Side-chain changes in a minibinder against a Nocardia DUF4254 protein

The target is a DUF4254 domain-containing protein from an unclassified Nocardia, possibly one domain of it: MISLYEYFAATDDATAAAAIQCAAASLGLPAIGMVTSINPALHMAKLESLLRRVDYDRVLDDPRWCAPLISITPGNGPRVVTITESLRDCLAVADSSSLAEAVTLWTHTRWQDAGKFAGREARLADFLDELAGLAREAASSTQQLYCWMSM

The starting design is a 75-residue helical minibinder: MTDRERLKIFIRIVASLKELVDTEPMEEIIEGYFFKFMAVMSNPSPDSPEILDEIIEDVERDLREYIKEEEAKNA

Here is the predicted structure of the unmutated complex.
Amino acid sequence: MISLYEYFAATDDATAAAAIQCAAASLGLPAIGMVTSINPALHMAKLESLLRRVDYDRVLDDPRWCAPLISITPGNGPRVVTITESLRDCLAVADSSSLAEAVTLWTHTRWQDAGKFAGREARLADFLDELAGLAREAASSTQQLYCWMSM
Amino acid sequence: MTDRERLKIFIRIVASLKELVDTEPMEEIIEGYFFKFMAVMSNPSPDSPEILDEIIEDVERDLREYIKEEEAKNA
Repeated sequence: MISLYEYFAATDDATAAAAIQCAAASLGLPAIGMVTSINPALHMAKLESLLRRVDYDRVLDDPRWCAPLISITPGNGPRVVTITESLRDCLAVADSSSLAEAVTLWTHTRWQDAGKFAGREARLADFLDELAGLAREAASSTQQLYCWMSM
Repeated sequence: MTDRERLKIFIRIVASLKELVDTEPMEEIIEGYFFKFMAVMSNPSPDSPEILDEIIEDVERDLREYIKEEEAKNA
């Protein structure tokens, strides 16, 4: 079982919902290449708490944290969830040192197994650079961030 | 309790356990339960609260068993 995630930008929830059945890139929406295992519920909350230096629990109170868009697809079909505006905004203004620190804290909250994830820090750093670029584009164009997900 | 409040609980448990051990097998356990959770949320029924509570219990049990096994290997 392989989970896939595509982070993308869209003007509003209705536009983003069109991505449920089509890839965001096919619709011409700004998007990052698909990734595995970076689910938006867990990882976007962690990232936001690190970048904004706020309690993790406060991030989970945001109504746009991982909020599913309306879908008529029954069963285990793909879904699109929202990402908070506060995360978009802090990513859009983050400098390289803030992003590097976030990656370090993202990967080093687990002292015991850091070495067992060879290449994980580099992959997360690359992903975060792309996500920050997407957030800058979204903020400058008054767009929201979303994540498409499928198993 | 709402399905969203249950999602918060699920994520808080997973996040706290990842602070102890964070490996690829652990990520696979988490992803499996996460998608099961989201599938239930996407097709709610009168039984959804009980099913979601069970997913929360199961993910915690499976992750704690995995962590215990990993700690035993390093003891």

The binder's first helix lies against target residues A41, L42, Y56, L60 and W65, near the acidic D61 and D62. Its second helix runs from target F117 and R120 past N39 to M149 and R79. All structures and outcomes here come from calculation, and none has been tested experimentally. Changes always refer to the binder, and each candidate is made from, and compared with, the best design so far.

1. L7->V shortens a first-helix leucine that rests against target W65. The change is predicted to be harmful. Valine still reaches W65, but binder K8 no longer does. The shorter, branched side chain probably fits the tryptophan less well and is less suited to a helix.

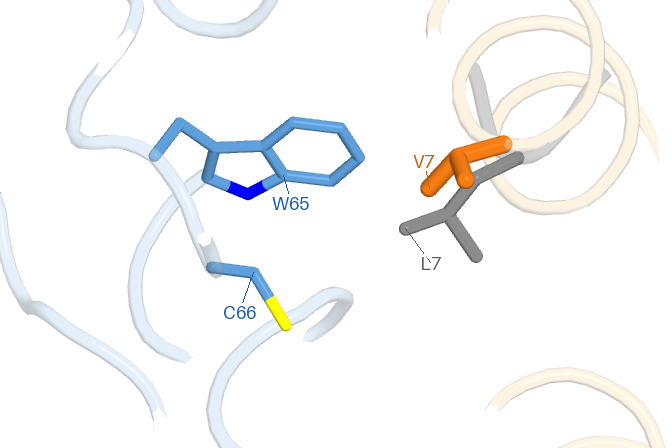
L7->V beside target W65 and C66, with the old side chain in gray, the new in orange and target residues in blue. Here and below, any dashes link polar atoms that lie close in one sampled model; the discussion ignores those that don't recur across predictions.

2. I11->V trims a first-helix residue nestled among target A41, L42, Y56, L60 and W65. The calculation finds it harmless, and I11 stays. Valine keeps the same partners, so this largely nonpolar patch seems to tolerate a slightly smaller group.

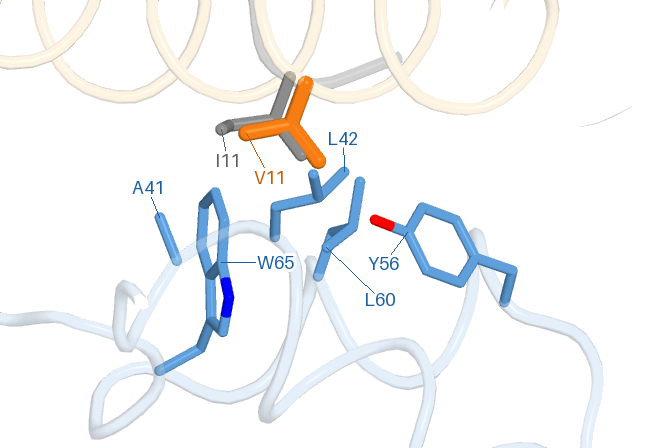
I11->V among target A41, L42, Y56, L60 and W65.

3. K8->Y replaces a first-helix lysine that lies along target L60 and W65 and forms a salt bridge with D61. It is strongly disfavored by the calculation. The complex cannot be modelled reliably, so the new contacts are unknown. Lost charge pairing and the bulk of a rigid ring are both plausible causes.

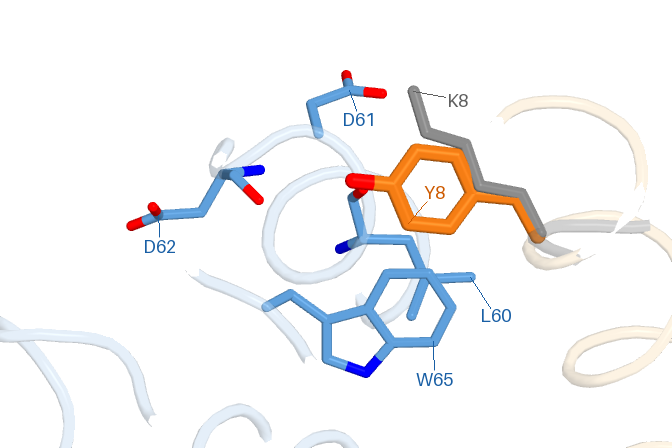
K8->Y laid onto the earlier design's pose, near target L60, D61 and W65.

4. R4->E reverses the charge of an arginine that hydrogen-bonds to the target backbone at D62, W65 and C66. This is predicted to weaken binding. Glutamate finds no lasting partner, and binder I11 loses target L42, Y56 and L60. Repulsion from the nearby aspartates may displace the first helix.

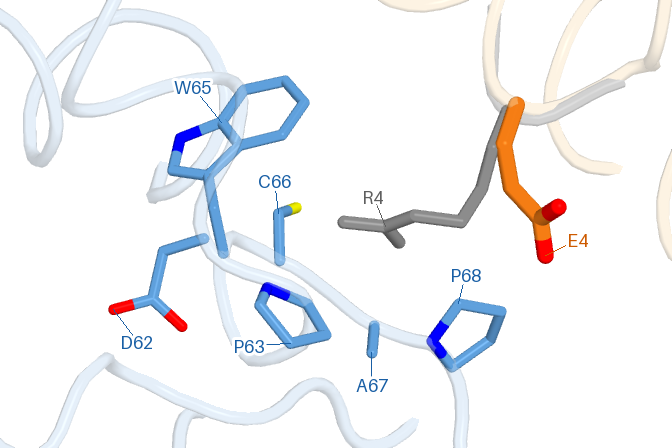
R4->E beside the target loop from D62 to P68.

5. V21->M/E27->Q alters a loop valine with no stable target contact and a second-helix glutamate that touches target F117 and pairs with R120. The pair is predicted to be harmless and is not kept. M21 reaches target W111, while Q27 gives up the salt bridge and only grazes H43. Gain and loss may cancel, or both may matter little.

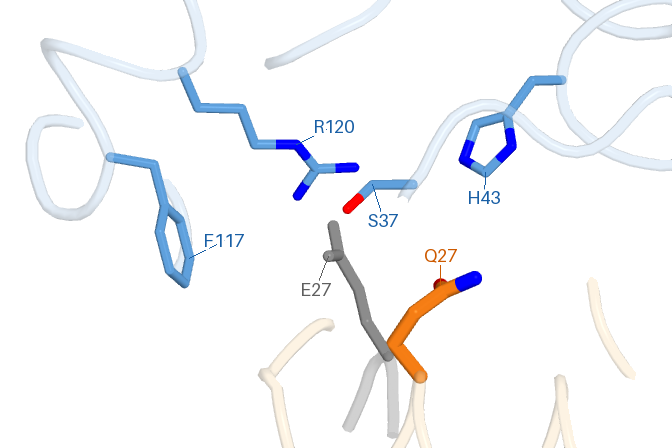
E27->Q near target S37, H43, F117 and R120.

6. F34->L exchanges a second-helix ring that contacts target N39, A41 and M149 for a smaller aliphatic group. It is predicted to be helpful and is carried forward. Leucine keeps those partners, while binder E27 gains hydrogen bonds to target N39 and H43, and binder E31 loses its bond to N39. Less bulk may let the helix settle more comfortably.

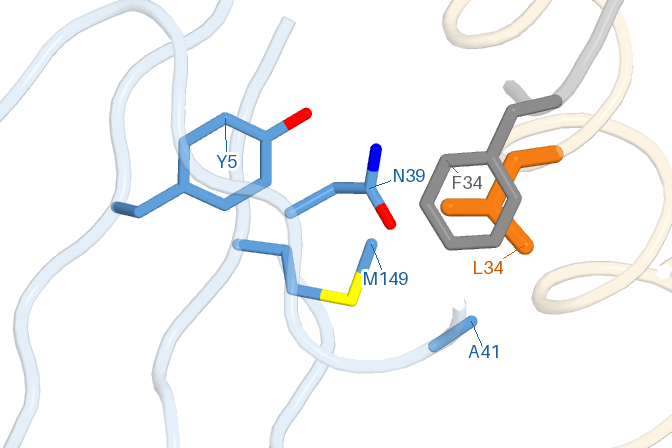
F34->L among target Y5, N39, A41 and M149.

7. K18->H/M38->V changes a first-helix lysine, which touches target L42 close to the positive R120, and a second-helix methionine, which meets target C66, P68 and M149. The calculation favors the pair, and both join the best design so far. H18 keeps L42, and V38 trades C66 for R79 and V81. A mostly neutral histidine should ease repulsion, and compact valine may let the helix sit closer to the target's strands, but the two effects cannot be separated.

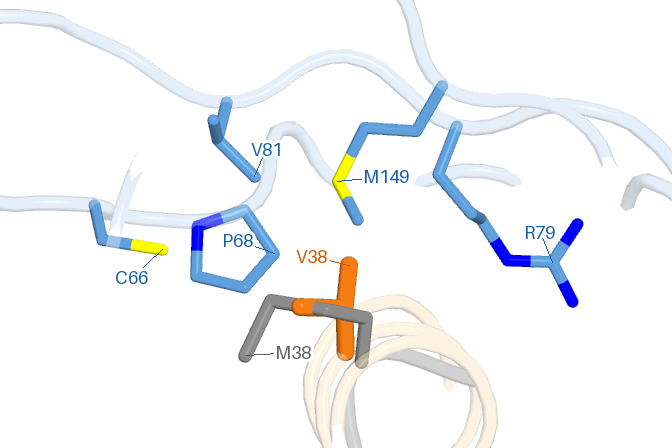
M38->V with target C66, P68, R79, V81 and M149.

8. L20->Q makes a residue at the end of the first helix polar, where leucine only brushes target W111. The predicted effect is neutral, and L20 stays. Glutamine's contact is equally faint, suggesting a peripheral position.

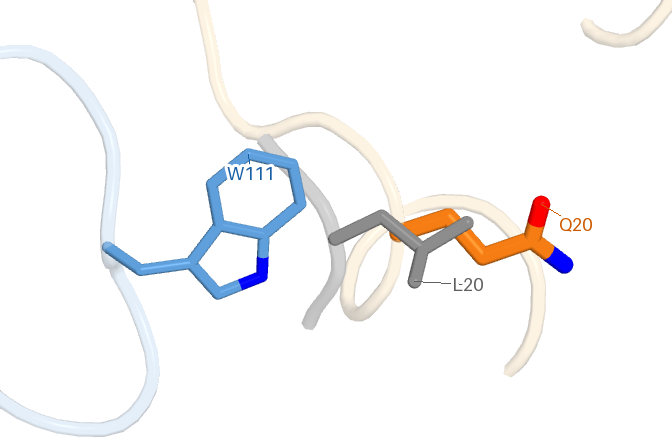
L20->Q beside target W111.

9. E19->D/F35->N shortens a first-helix glutamate that grazes target R110 and removes a second-helix ring lying across target N76, R79 and M149 to M151. The calculation is indifferent, and neither is kept. D19 forms a salt bridge with target K46 and a backbone hydrogen bond with R110, while N35 hydrogen-bonds to S3 and retains M151. These polar contacts may offset the lost packing.

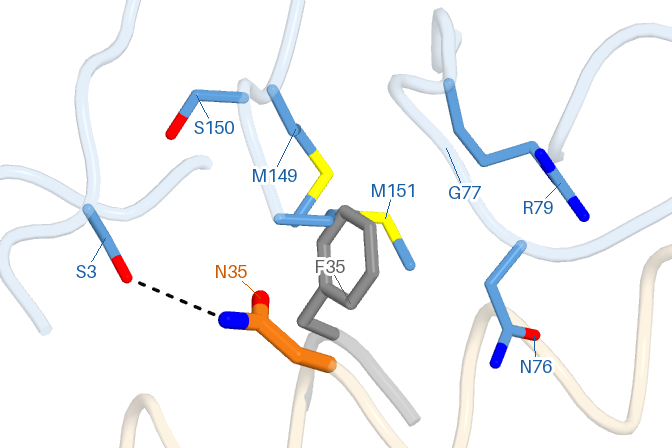
F35->N near target S3, N76, R79, M149 and M151.

10. I30->L reshapes a second-helix residue in marginal contact with target N39 and L42. It is predicted to be harmless and is set aside. Leucine merely skims N39, so branching probably matters little here.

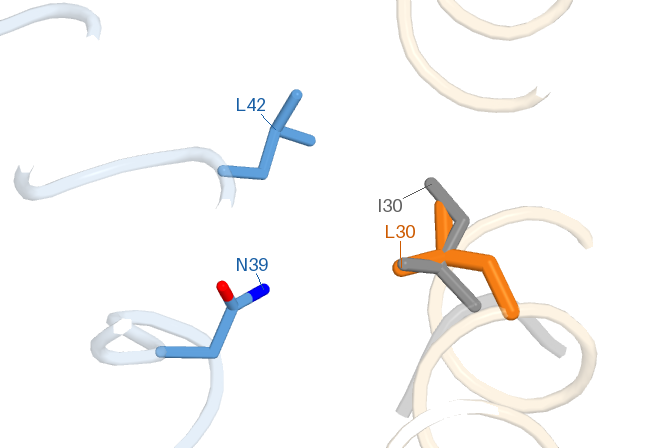
I30->L near target N39 and L42.

11. E19->Q/L20->M changes neighbors that lightly touch target R110 and W111, respectively. Predicted binding is about the same, and neither is retained. Both new side chains stay at the fringe of that loop, where their chemistry appears to count for little.

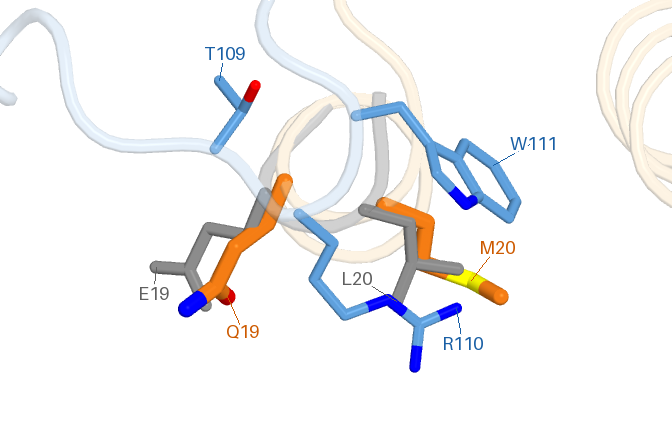
E19->Q/L20->M beside target T109, R110 and W111.

12. L7->R/F35->V puts a charge where leucine meets target W65 and C66, and shrinks the ring that spans target N76, R79 and M149 to M151. The pair is predicted to weaken binding greatly. R7 scarcely reaches W65, V35 retains only M151, and binder R4 loses its hydrogen bonds to the target backbone. Both helices lose packing, so this candidate alone cannot assign the blame.

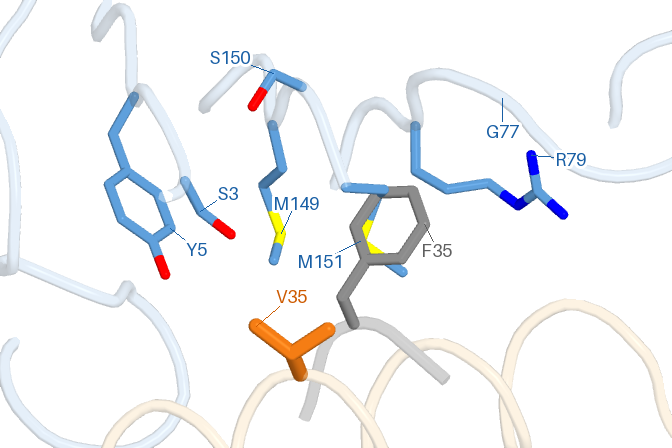
F35->V near target S3, Y5, R79, M149 and M151.

13. L7->R alone replaces the leucine against target W65 and C66, leaving F35 intact. It is predicted to be very harmful, so this change could account for the previous result by itself. Arginine touches W65 and hydrogen-bonds to the C66 backbone, but binder R4 again loses its backbone bonds, and binder I11 loses target L42. A long, charged side chain probably disrupts the fit that leucine provides.

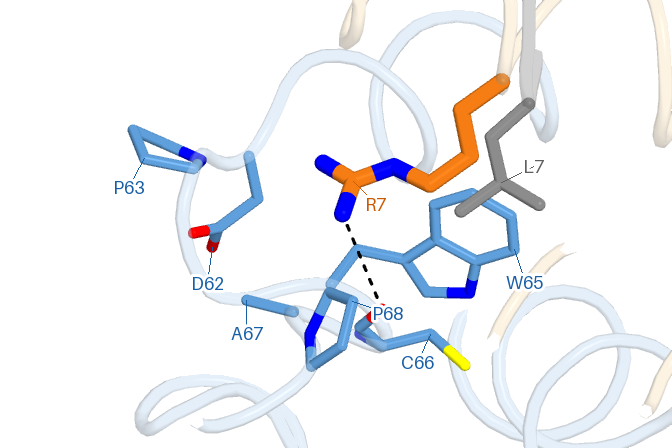
L7->R beside the target loop containing D62, W65 and C66.

14. R4->I/E19->W replaces the arginine bonded to the backbone of target D62 and W65, along with the glutamate skimming target R110. The calculation disfavors the pair. I4 makes only faint contact with W65 and C66, W19 leans on target K46, and binder E27 and S42 lose hydrogen bonds to H43 and R79. Nonpolar bulk may suit these polar edges poorly, though either change could be responsible.

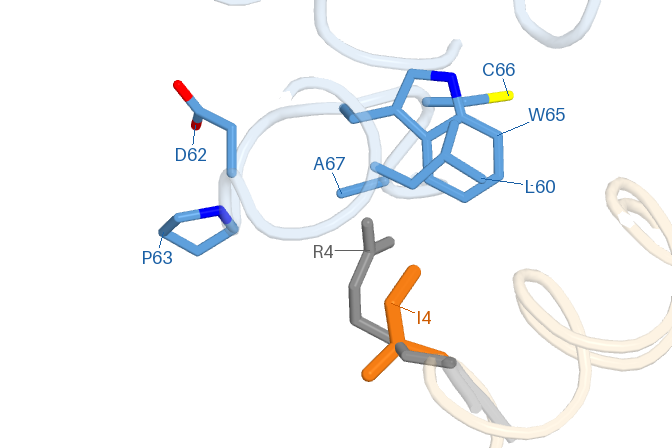
R4->I near target D62, P63, W65 and C66.

15. L34->S puts a small polar residue where leucine contacts target N39, A41 and M149. It is predicted to be harmless, and L34 remains. Serine hydrogen-bonds to N39, perhaps compensating for lost packing, although binder I11 and V14 also lose target L42. Together with F34->L, this suggests that the position does not need a large side chain.

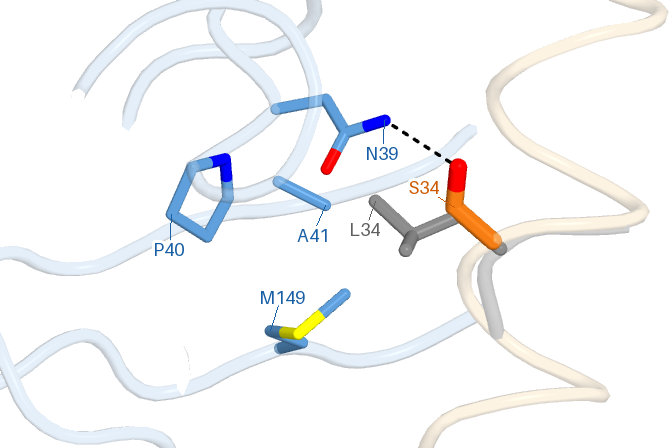
L34->S with target N39, P40, A41 and M149.

16. R4->S removes the arginine that touches target P63 and bonds to the backbone of D62 and W65. The calculation shows no real difference, and R4 stays. Serine holds no steady contact, while binder D22 and E70 pick up target W111. Arginine's bonds thus seem dispensable, and the penalty for R4->E more likely reflects its negative charge.

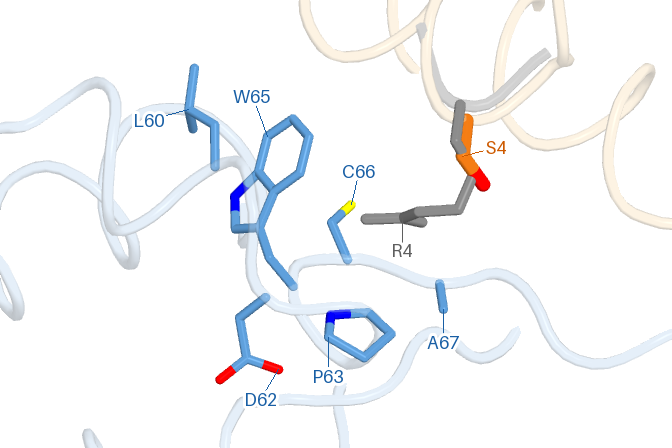
R4->S near target D62, P63, W65 and C66.

17. G32->V/E71->K adds a side chain at a second-helix glycine that just reaches target M151, and reverses the charge of a third-helix glutamate resting on target W111. The pair is predicted to be harmless and is not adopted. V32 contacts M151, while K71 has no lasting partner, so one peripheral contact may simply replace another.

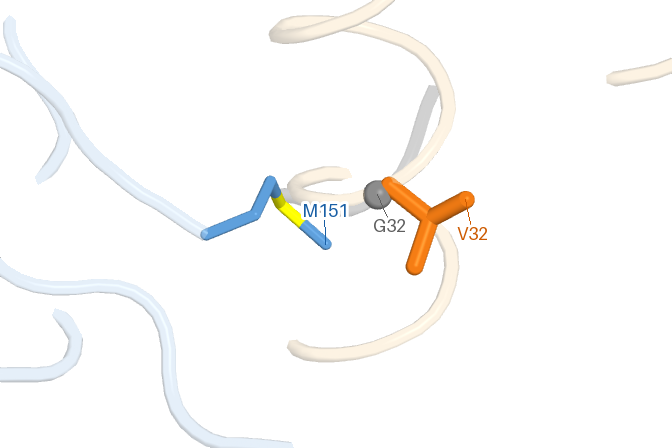
G32->V beside target M151.

The best design overall is candidate 7, which carries K18->H/F34->L/M38->V and is predicted, with a confidently modelled interface, to bind better than the start: MTDRERLKIFIRIVASLHELVDTEPMEEIIEGYLFKFVAVMSNPSPDSPEILDEIIEDVERDLREYIKEEEAKNA

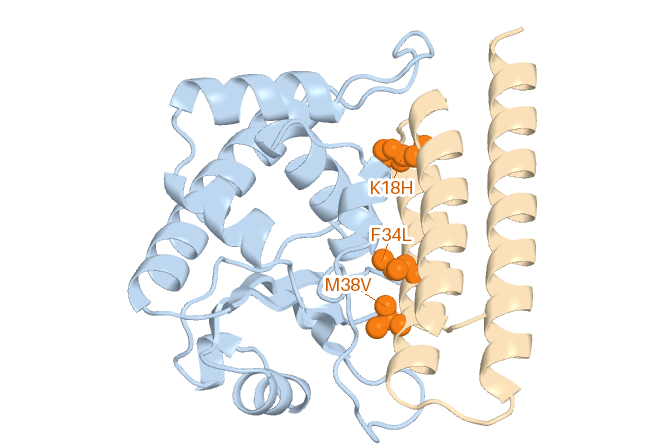
The final complex, with the target pale blue, the binder pale orange and side chains that differ from the start as orange spheres.

The predictions favor a first helix fitted closely to the target surface around L60 and W65. Binder position 7 prefers leucine to valine and especially to arginine. Position 8 does far better with lysine, which pairs with target D61, than with tyrosine, and position 11 accepts isoleucine or valine in the nonpolar patch. Position 4 takes arginine or serine, but glutamate is best avoided, and isoleucine is disfavored when combined with W19.

On the second helix, the predictions favor modest side chains facing target M149: leucine or serine at binder position 34, and valine at 38, the latter tested only alongside histidine at 18, which removes a likely repulsion from target R120. Binder F35 makes broad contact, yet asparagine is tolerated there together with D19. Positions 20, 21, 30, 32 and 71 appear permissive, and new contacts at these margins bring no predicted gain in the combinations tried.